The target is the transcriptional regulator MraZ from Arcticibacter.

Target sequence: MSHLLGEFECKLDTKGRLMIPAGLRKQMPEAEKDGLVVNRGFEKHLVIYGRKEWDGIMEDLSKLNPFEEKNRQFIRYFMRGATDLSLDAAGRILLPKSLLDYAGVNADVTLSSQFNKIELWAKDAYDAQLDNVPENFSKLAQEVMGNAERKRVDV

Starting minibinder sequence: SPEELFDLKMRLDLLPTAFVRYIRSAARKYGRGSPEYLRRRDEATADFMASYRELRRLIPEAQ

Backbone model:
Amino acid sequence: MSHLLGEFECKLDTKGRLMIPAGLRKQMPEAEKDGLVVNRGFEKHLVIYGRKEWDGIMEDLSKLNPFEEKNRQFIRYFMRGATDLSLDAAGRILLPKSLLDYAGVNADVTLSSQFNKIELWAKDAYDAQLDNVPENFSKLAQEVMGNAERKRVDV
Amino acid sequence: SPEELFDLKMRLDLLPTAFVRYIRSAARKYGRGSPEYLRRRDEATADFMASYRELRRLIPEAQ
């Protein structure tokens, strides 16, 4: 909850660089040292992770059974296009054209700070997806929760 | 299983995202500060907190 931090409207320059807003950079003090990772989201958007969060996901993926076709398919899908990012001296990141094309981004971008990651959207796509949010949060939460009678997972 | 743990962690990651989107959508639709927005915000916050806590209890290292 303390990590839900805001929306930022940004513009890409002609080279595909995006200035990370100062308010957002304050929330990611280690990004200059450790870098960031961007990949495709599950929707028509991109997700930017800090190094610690990304490495945690990779560790979790490394534990999945590789002989199950669905696990290989998910890993291939999740990892497609993942790209290391560095902040330049001006605080900009360079976004690969293939990822910008995936997200339908031309110039106007919304960055949405989420708990432990940043979503990057074309501005009009971001606005449109807010129109599709269900009117009842309880129903949306149930869809995310899945099976409420699940037992605690032993490690 | 590692698959079950990964699935739970993915859901735990998705729930705050869904909550933020809901709150932002409601603010645009009803107006931040309106009675309808405030009622929806308060209800959604309670549901989110309960759901988030339940998911965390299912994951051993999330305590």

All structures and binding effects described here come from computational prediction, and none has been measured.

The first mutant, p.Glu4Gln with p.Arg21His, is a poorer predicted binder than the starting design, which remains the template, meaning the best design so far. In the binder's first helix, Arg21 forms salt bridges with target Glu43 and Glu119. The shorter, largely uncharged histidine rests against target Gln129 and Leu130 instead. Binder position 4 only grazes the target in either form, so the lost charge pairing is the likelier cause.

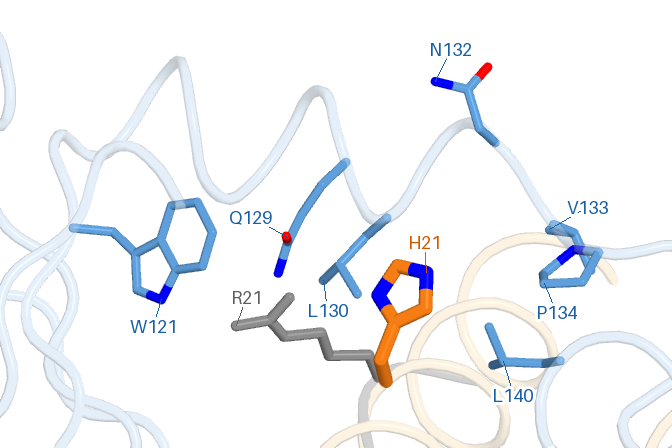
The p.Arg21His swap, with the old side chain gray, the new one orange and target residues, including Gln129 and Leu130, blue. Dashes in these pictures mark polar contacts in a single prediction; the text goes by what most predictions agree on, which may be fewer bonds.

Combining p.Leu14Ala with p.Arg24Lys gives a comparable predicted binder, and the template stays. Like the arginine, binder Lys24 hydrogen-bonds to the target's Ser112, Tyr126 and Gly6 backbone, although it no longer lies against Glu7. Binder Ala14 settles against target Val144 and Met145, while its neighbour Leu15 loses contacts in that region. These gains and losses may offset one another.

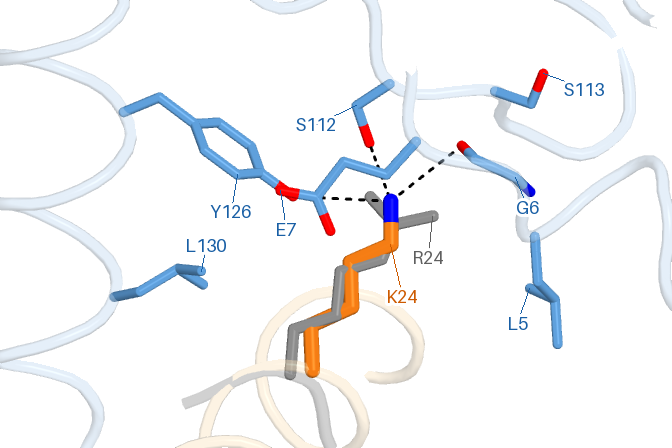
The p.Arg24Lys swap among target Gly6, Glu7, Ser112 and Tyr126.

The swaps p.Leu15Ile and p.Ala44Phe result in a far poorer predicted binder. In the template, binder Leu15 touches target Ala141 and Val144, and Ala44, in the binder's second helix, meets target Phe137. The mutant cannot be placed reliably on the target, so its contacts are unknown. Phenylalanine may crowd a space suited to alanine, or the branching of isoleucine may disturb the first helix.

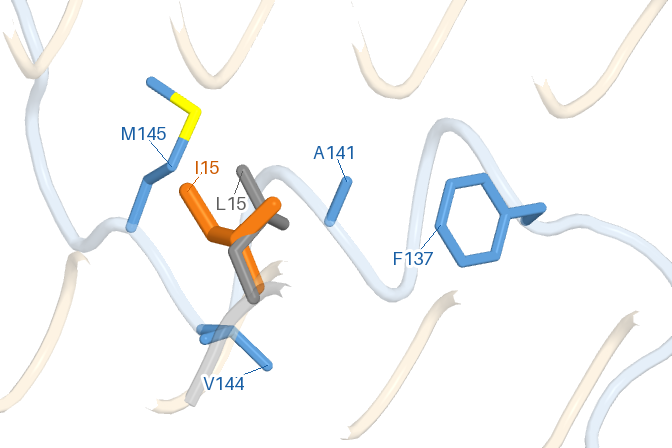
The p.Leu15Ile swap near target Phe137, Ala141, Val144 and Met145.

With p.Pro60Leu and p.Gln63Tyr, the mutant is about as good a predicted binder as the template, and neither swap is kept. Both lie in the binder's terminal loop. Pro60 there touches target Val155, whereas neither new side chain finds a lasting partner, suggesting that this tail contributes little.

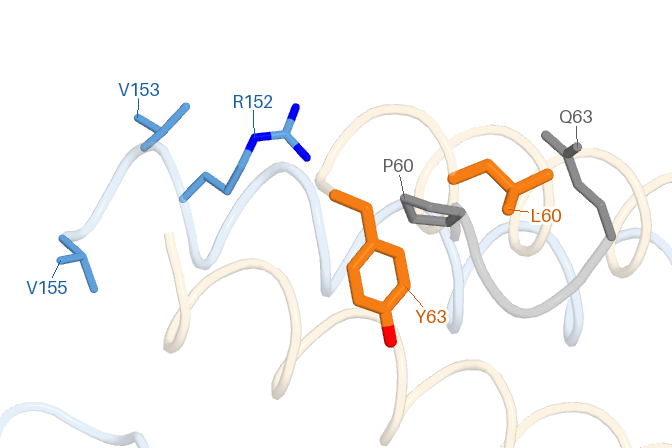
The p.Pro60Leu and p.Gln63Tyr swaps with target Arg152, Val153 and Val155.

The pair p.Leu14Met and p.Arg57Ala yields a similar predicted binder and is set aside. Binder position 14 only brushes target Val144, whether leucine or methionine. Shortening binder Arg57 removes a marginal contact with target Arg152, so the interface is essentially unaltered.

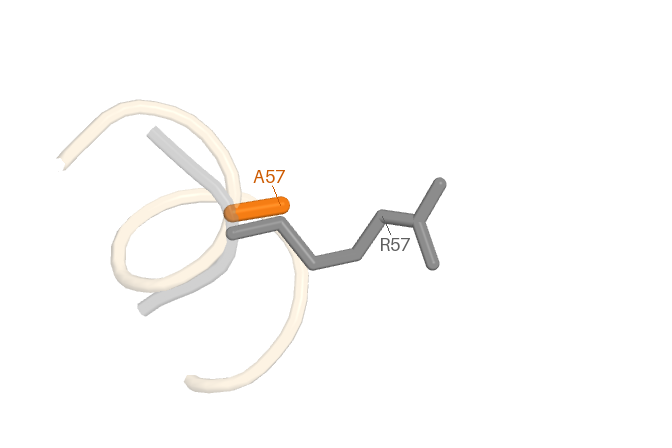
The p.Arg57Ala swap, with no target residue close enough to be drawn.

Introducing p.Arg40Tyr and p.Phe48Trp makes a far poorer predicted binder. Both positions belong to the binder's second helix, where Arg40 hydrogen-bonds to the backbone of target Glu135 and Phe48 lies against target Phe137. No dependable arrangement of the mutant complex emerges. Loss of the arginine's bond and crowding by the larger tryptophan are both plausible, but their effects cannot be separated.

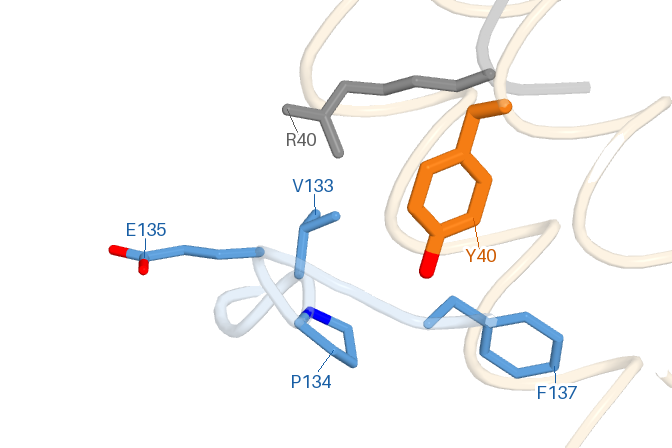
The p.Arg40Tyr swap beside target Val133, Pro134, Glu135 and Phe137.

The mutant carrying p.Phe19Val and p.Arg21Ile is also a far poorer predicted binder. It removes the ring that binder Phe19 sets against target Phe137, along with the charge that pairs with target Glu43 and Glu119. Its placement is too uncertain to reveal new contacts. Both incoming residues branch close to the backbone, which may also make the helix less stable.

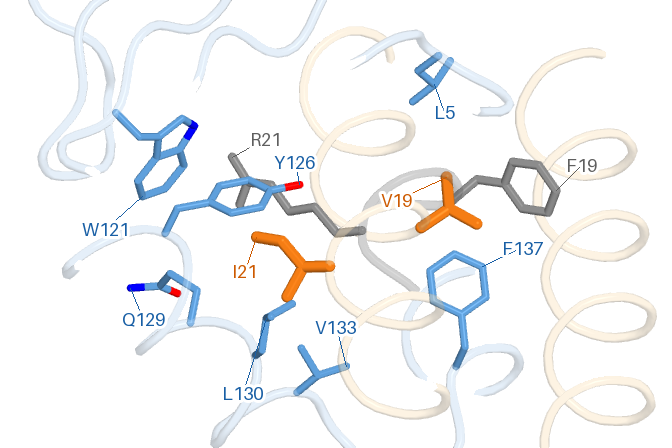
The p.Arg21Ile and p.Phe19Val swaps with target Trp121, Leu130 and Phe137.

Together, p.Arg24Val and p.Arg40Phe produce a poorer predicted binder. Binder Val24 still touches target Glu7 and Leu130, but its hydrocarbon side chain cannot bond to the target's Gly6 backbone, Ser112 or Tyr126. Binder Phe40 likewise gives up the hydrogen bond to target Glu135. The loss of polar contacts probably explains the decline, though either site could dominate.

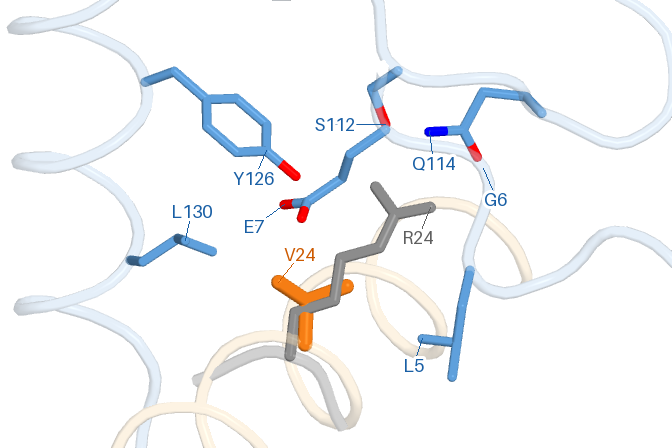
The p.Arg24Val swap among target Gly6, Glu7, Ser112, Tyr126 and Leu130.

The swaps p.Asp13Tyr and p.Tyr52Gln leave a comparable predicted binder and are not adopted. Binder Asp13 forms a salt bridge with target Lys117 but also sits near the like charge of target Glu53. Tyrosine trades both interactions for packing and hydrogen bonding with target Tyr49 and Lys117, apparently an even exchange. Binder position 52 has no persistent target contact before or after.

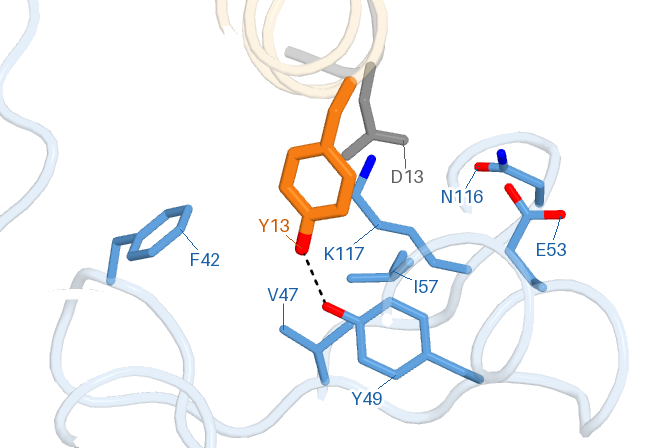
The p.Asp13Tyr swap near target Tyr49, Glu53 and Lys117.

After p.Asp7Gln and p.Ala18Met, the design is neither a better nor a poorer predicted binder, so the template stands. Binder position 7 finds no regular partner on the target in either form. Further along the first helix, methionine meets the same target Leu140 that Ala18 did, suggesting room for a longer side chain but little reward for filling it.

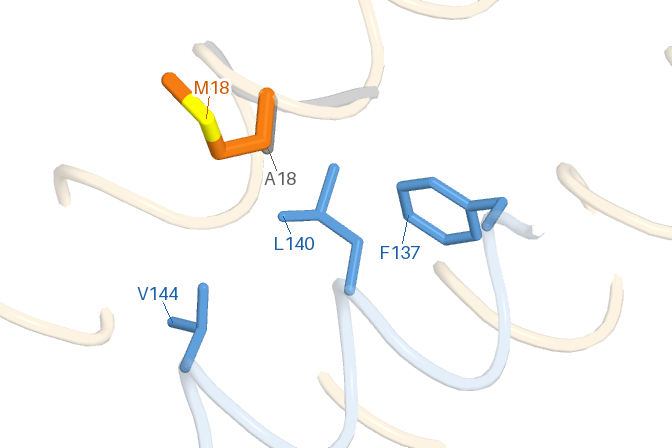
The p.Ala18Met swap beside target Phe137, Leu140 and Val144.

Pairing p.Pro16Glu with p.Asp47Val gives a better predicted binder, which becomes the template. Binder Glu16 touches target Phe115 as the proline did, but supplies the backbone amide hydrogen that proline lacks and may thereby steady the first helix. Binder Val47 keeps the contact with target Phe137 and replaces a hydrogen bond to target Ser138 with packing. A nonpolar side chain may suit that aromatic neighbour better than a carboxylate, although neither swap is tested alone.

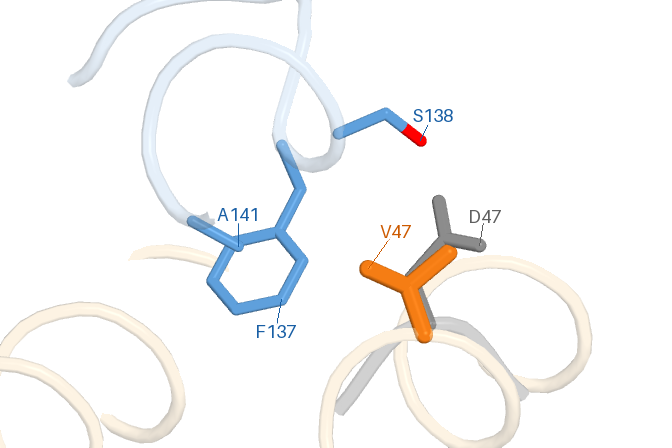
The p.Asp47Val swap near target Phe137, Ser138 and Ala141.

Adding p.Asp13Trp and p.Ser51Tyr makes a better predicted binder again, and both swaps join the template. Binder Trp13 gives up the salt bridge to target Lys117 and instead lies against that residue and the target's aromatic Phe42, Tyr49 and Phe78. In the second helix, binder Tyr51 covers target Ala141 as well as the Met145 that serine touched. Broader nonpolar contact probably accounts for the gain. Tryptophan reaches more of the aromatic cluster than the earlier tyrosine at position 13 did, but the accompanying swaps differ, so the credit cannot go to it alone.

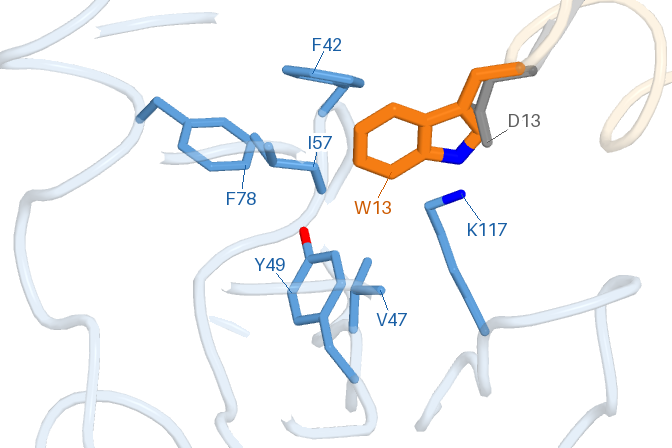
The p.Asp13Trp swap among target Phe42, Tyr49, Phe78 and Lys117.

The mutant with p.Glu3Leu and p.Arg21Glu is a poorer predicted binder than this new template. Binder Glu3 hydrogen-bonds to the target's Asn71 and Asn65 backbone, whereas leucine only skims the surface. At binder position 21, the reversed charge breaks both salt bridges and places a carboxylate near target Glu119. A new hydrogen bond to target Gln129 seems too little to make up for these changes.

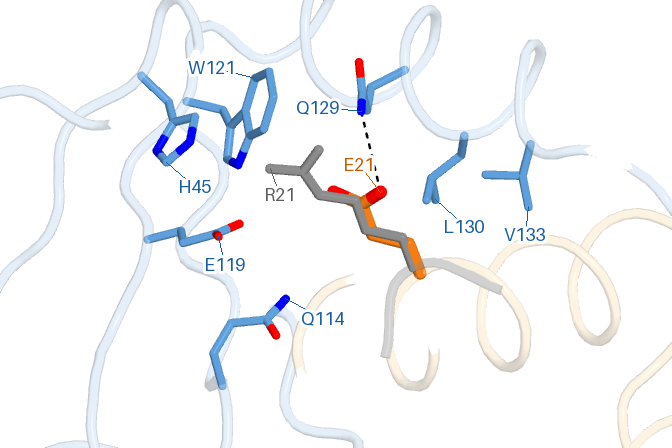
The p.Arg21Glu swap near target Glu119, Gln129 and Leu130.

From p.Pro2Gln and p.Phe48Tyr comes a roughly equivalent predicted binder, and neither is carried forward. Binder position 2 rests on target Lys63 before and after. Binder Tyr48 preserves the phenylalanine's contacts with target Phe115 and Phe137, so the site appears to accept a hydroxyl on a ring of the same size.

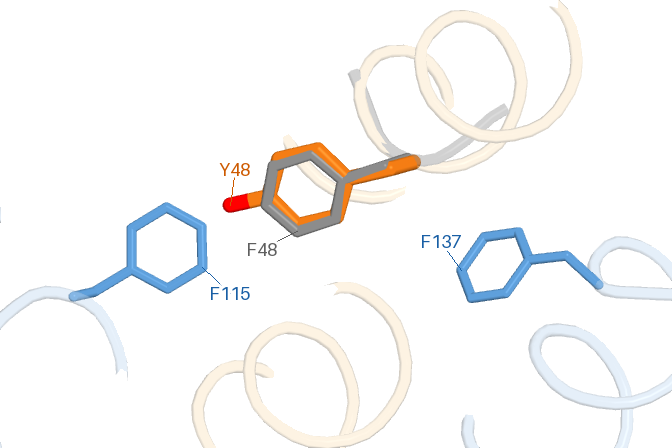
The p.Phe48Tyr swap beside target Phe115 and Phe137.

Making p.Lys9Arg and p.Tyr22Phe leaves a similar predicted binder, with the template unchanged. Binder Arg9 maintains the lysine's salt bridge to target Asp60. Binder Phe22 loses the hydrogen bond to the backbone of target Glu135 but still lies against target Val133 and Phe137. The ring at this position therefore seems to matter more than its hydroxyl.

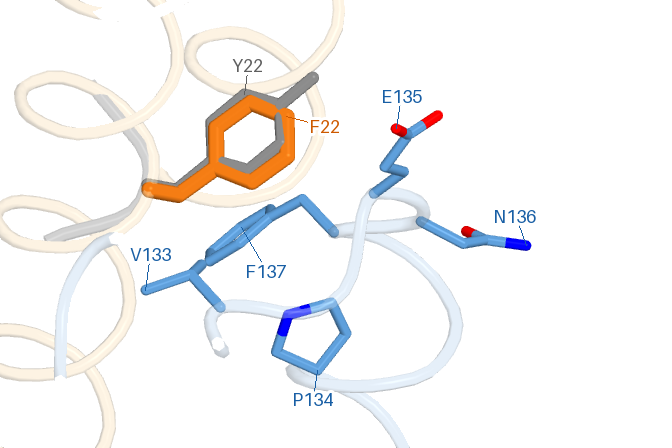
The p.Tyr22Phe swap with target Val133, Glu135 and Phe137.

When p.Glu16Ser accompanies p.Arg21Tyr, the result is a poorer predicted binder. Binder Ser16 still touches target Phe115. Binder Tyr21 hydrogen-bonds to target Glu119 and rests against target Gln129 and Leu130, but the arginine's salt bridges are gone. A neutral hydroxyl is probably an inadequate substitute for a positive charge here, although serine's weaker preference for helices could contribute.

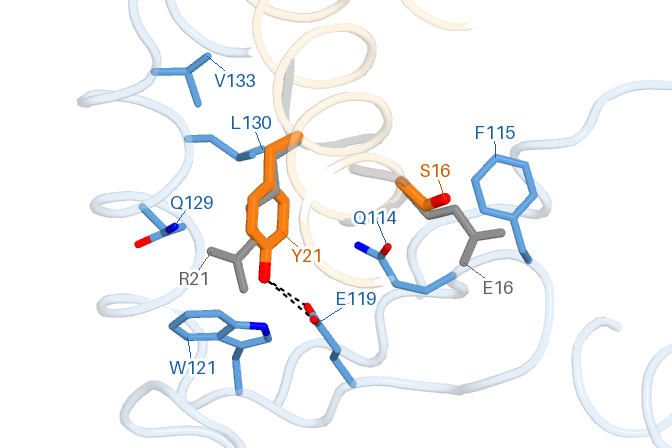
The p.Arg21Tyr and p.Glu16Ser swaps with target Phe115, Glu119, Gln129 and Leu130.

The combination of p.Phe6Trp and p.Ser25Phe is about as good a predicted binder as the template and is not retained. Binder Trp6 keeps the contacts with target Asp60, Leu61, Leu64 and Phe74 and extends to Ile57. Binder Phe25 remains against target Val133 and adds Glu135, but forfeits the serine's hydrogen bond to the backbone of target Leu130. The extra packing may simply balance the lost bond.

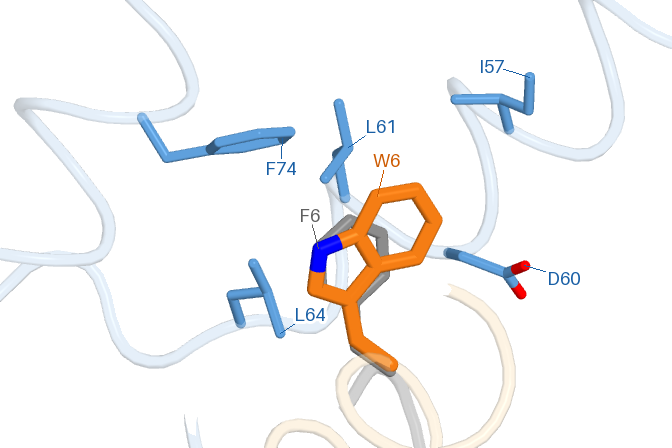
The p.Phe6Trp swap among target Ile57, Asp60, Leu61, Leu64 and Phe74.

Substituting p.Leu14Asn and p.Val20Ile gives a comparable predicted binder, and the template holds. Binder position 14 stays at the fringe of target Val144, which may explain why a polar residue is tolerated. Binder Ile20 meets the same target Leu5, Gln114 and Phe115 as valine, its additional carbon reaching no new partner.

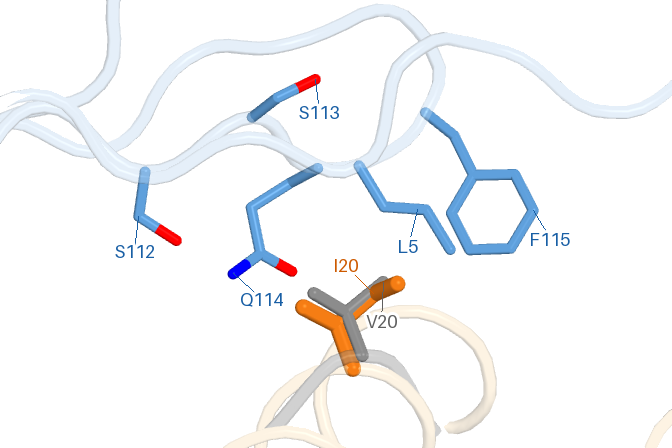
The p.Val20Ile swap near target Leu5, Gln114 and Phe115.

With p.Arg21Tyr and p.Ala44Glu, the mutant is a poorer predicted binder. Binder Tyr21 again exchanges the salt bridges for packing and a hydrogen bond to target Glu119. Binder Glu44 stays against target Phe137 and gains a hydrogen bond to target Ser138, while nearby binder Arg40 loses its bond to the backbone of target Glu135. Every mutant lacking Arg21 fares worse, which points to that loss as the main cause, though it is never isolated.

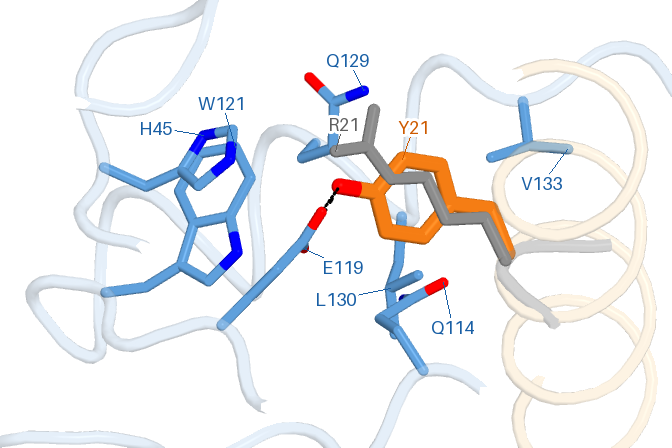
The p.Arg21Tyr swap beside target Glu119, Gln129 and Leu130.

The best design overall carries p.Asp13Trp, p.Pro16Glu, p.Asp47Val and p.Ser51Tyr. It is a far better predicted binder than the starting design, and its interface is modelled with confidence.

Final minibinder sequence: SPEELFDLKMRLWLLETAFVRYIRSAARKYGRGSPEYLRRRDEATAVFMAYYRELRRLIPEAQ

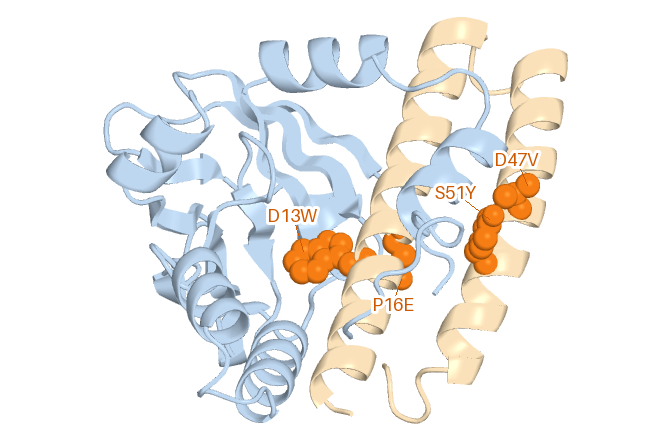
The final complex, with the target pale blue, the binder pale orange and side chains that differ from the start shown as orange spheres.

Against this target, the predictions favor a first helix that combines positively charged anchors with broad nonpolar packing. Binder position 21 is best left as arginine, paired with target Glu43 and Glu119. Binder position 24 suits a long hydrogen-bond donor, arginine or lysine, that reaches target Gly6, Ser112 and Tyr126, and either residue serves at position 9 opposite target Asp60. Aromatic side chains fit at binder position 6, against target Leu61 and Phe74, and at position 13, where tryptophan spans target Phe42, Tyr49 and Phe78.

Around target Phe137, the favored arrangement has rings at binder positions 19, 22 and 48 and small nonpolar residues at 44 and 47. Binder Arg40 holds target Glu135, binder Tyr51 covers target Ala141 and Met145, and glutamate replaces the proline at binder position 16. Because the swaps come in pairs, the warnings are inferences: avoid removing the positive charge at binder position 21, stripping the polar contacts from 3, 24 or 40, putting residues that branch near the backbone at 15 or 19, and forcing bulkier rings into 44 or 48. Changes at binder position 14 and in the terminal loop make little predicted difference.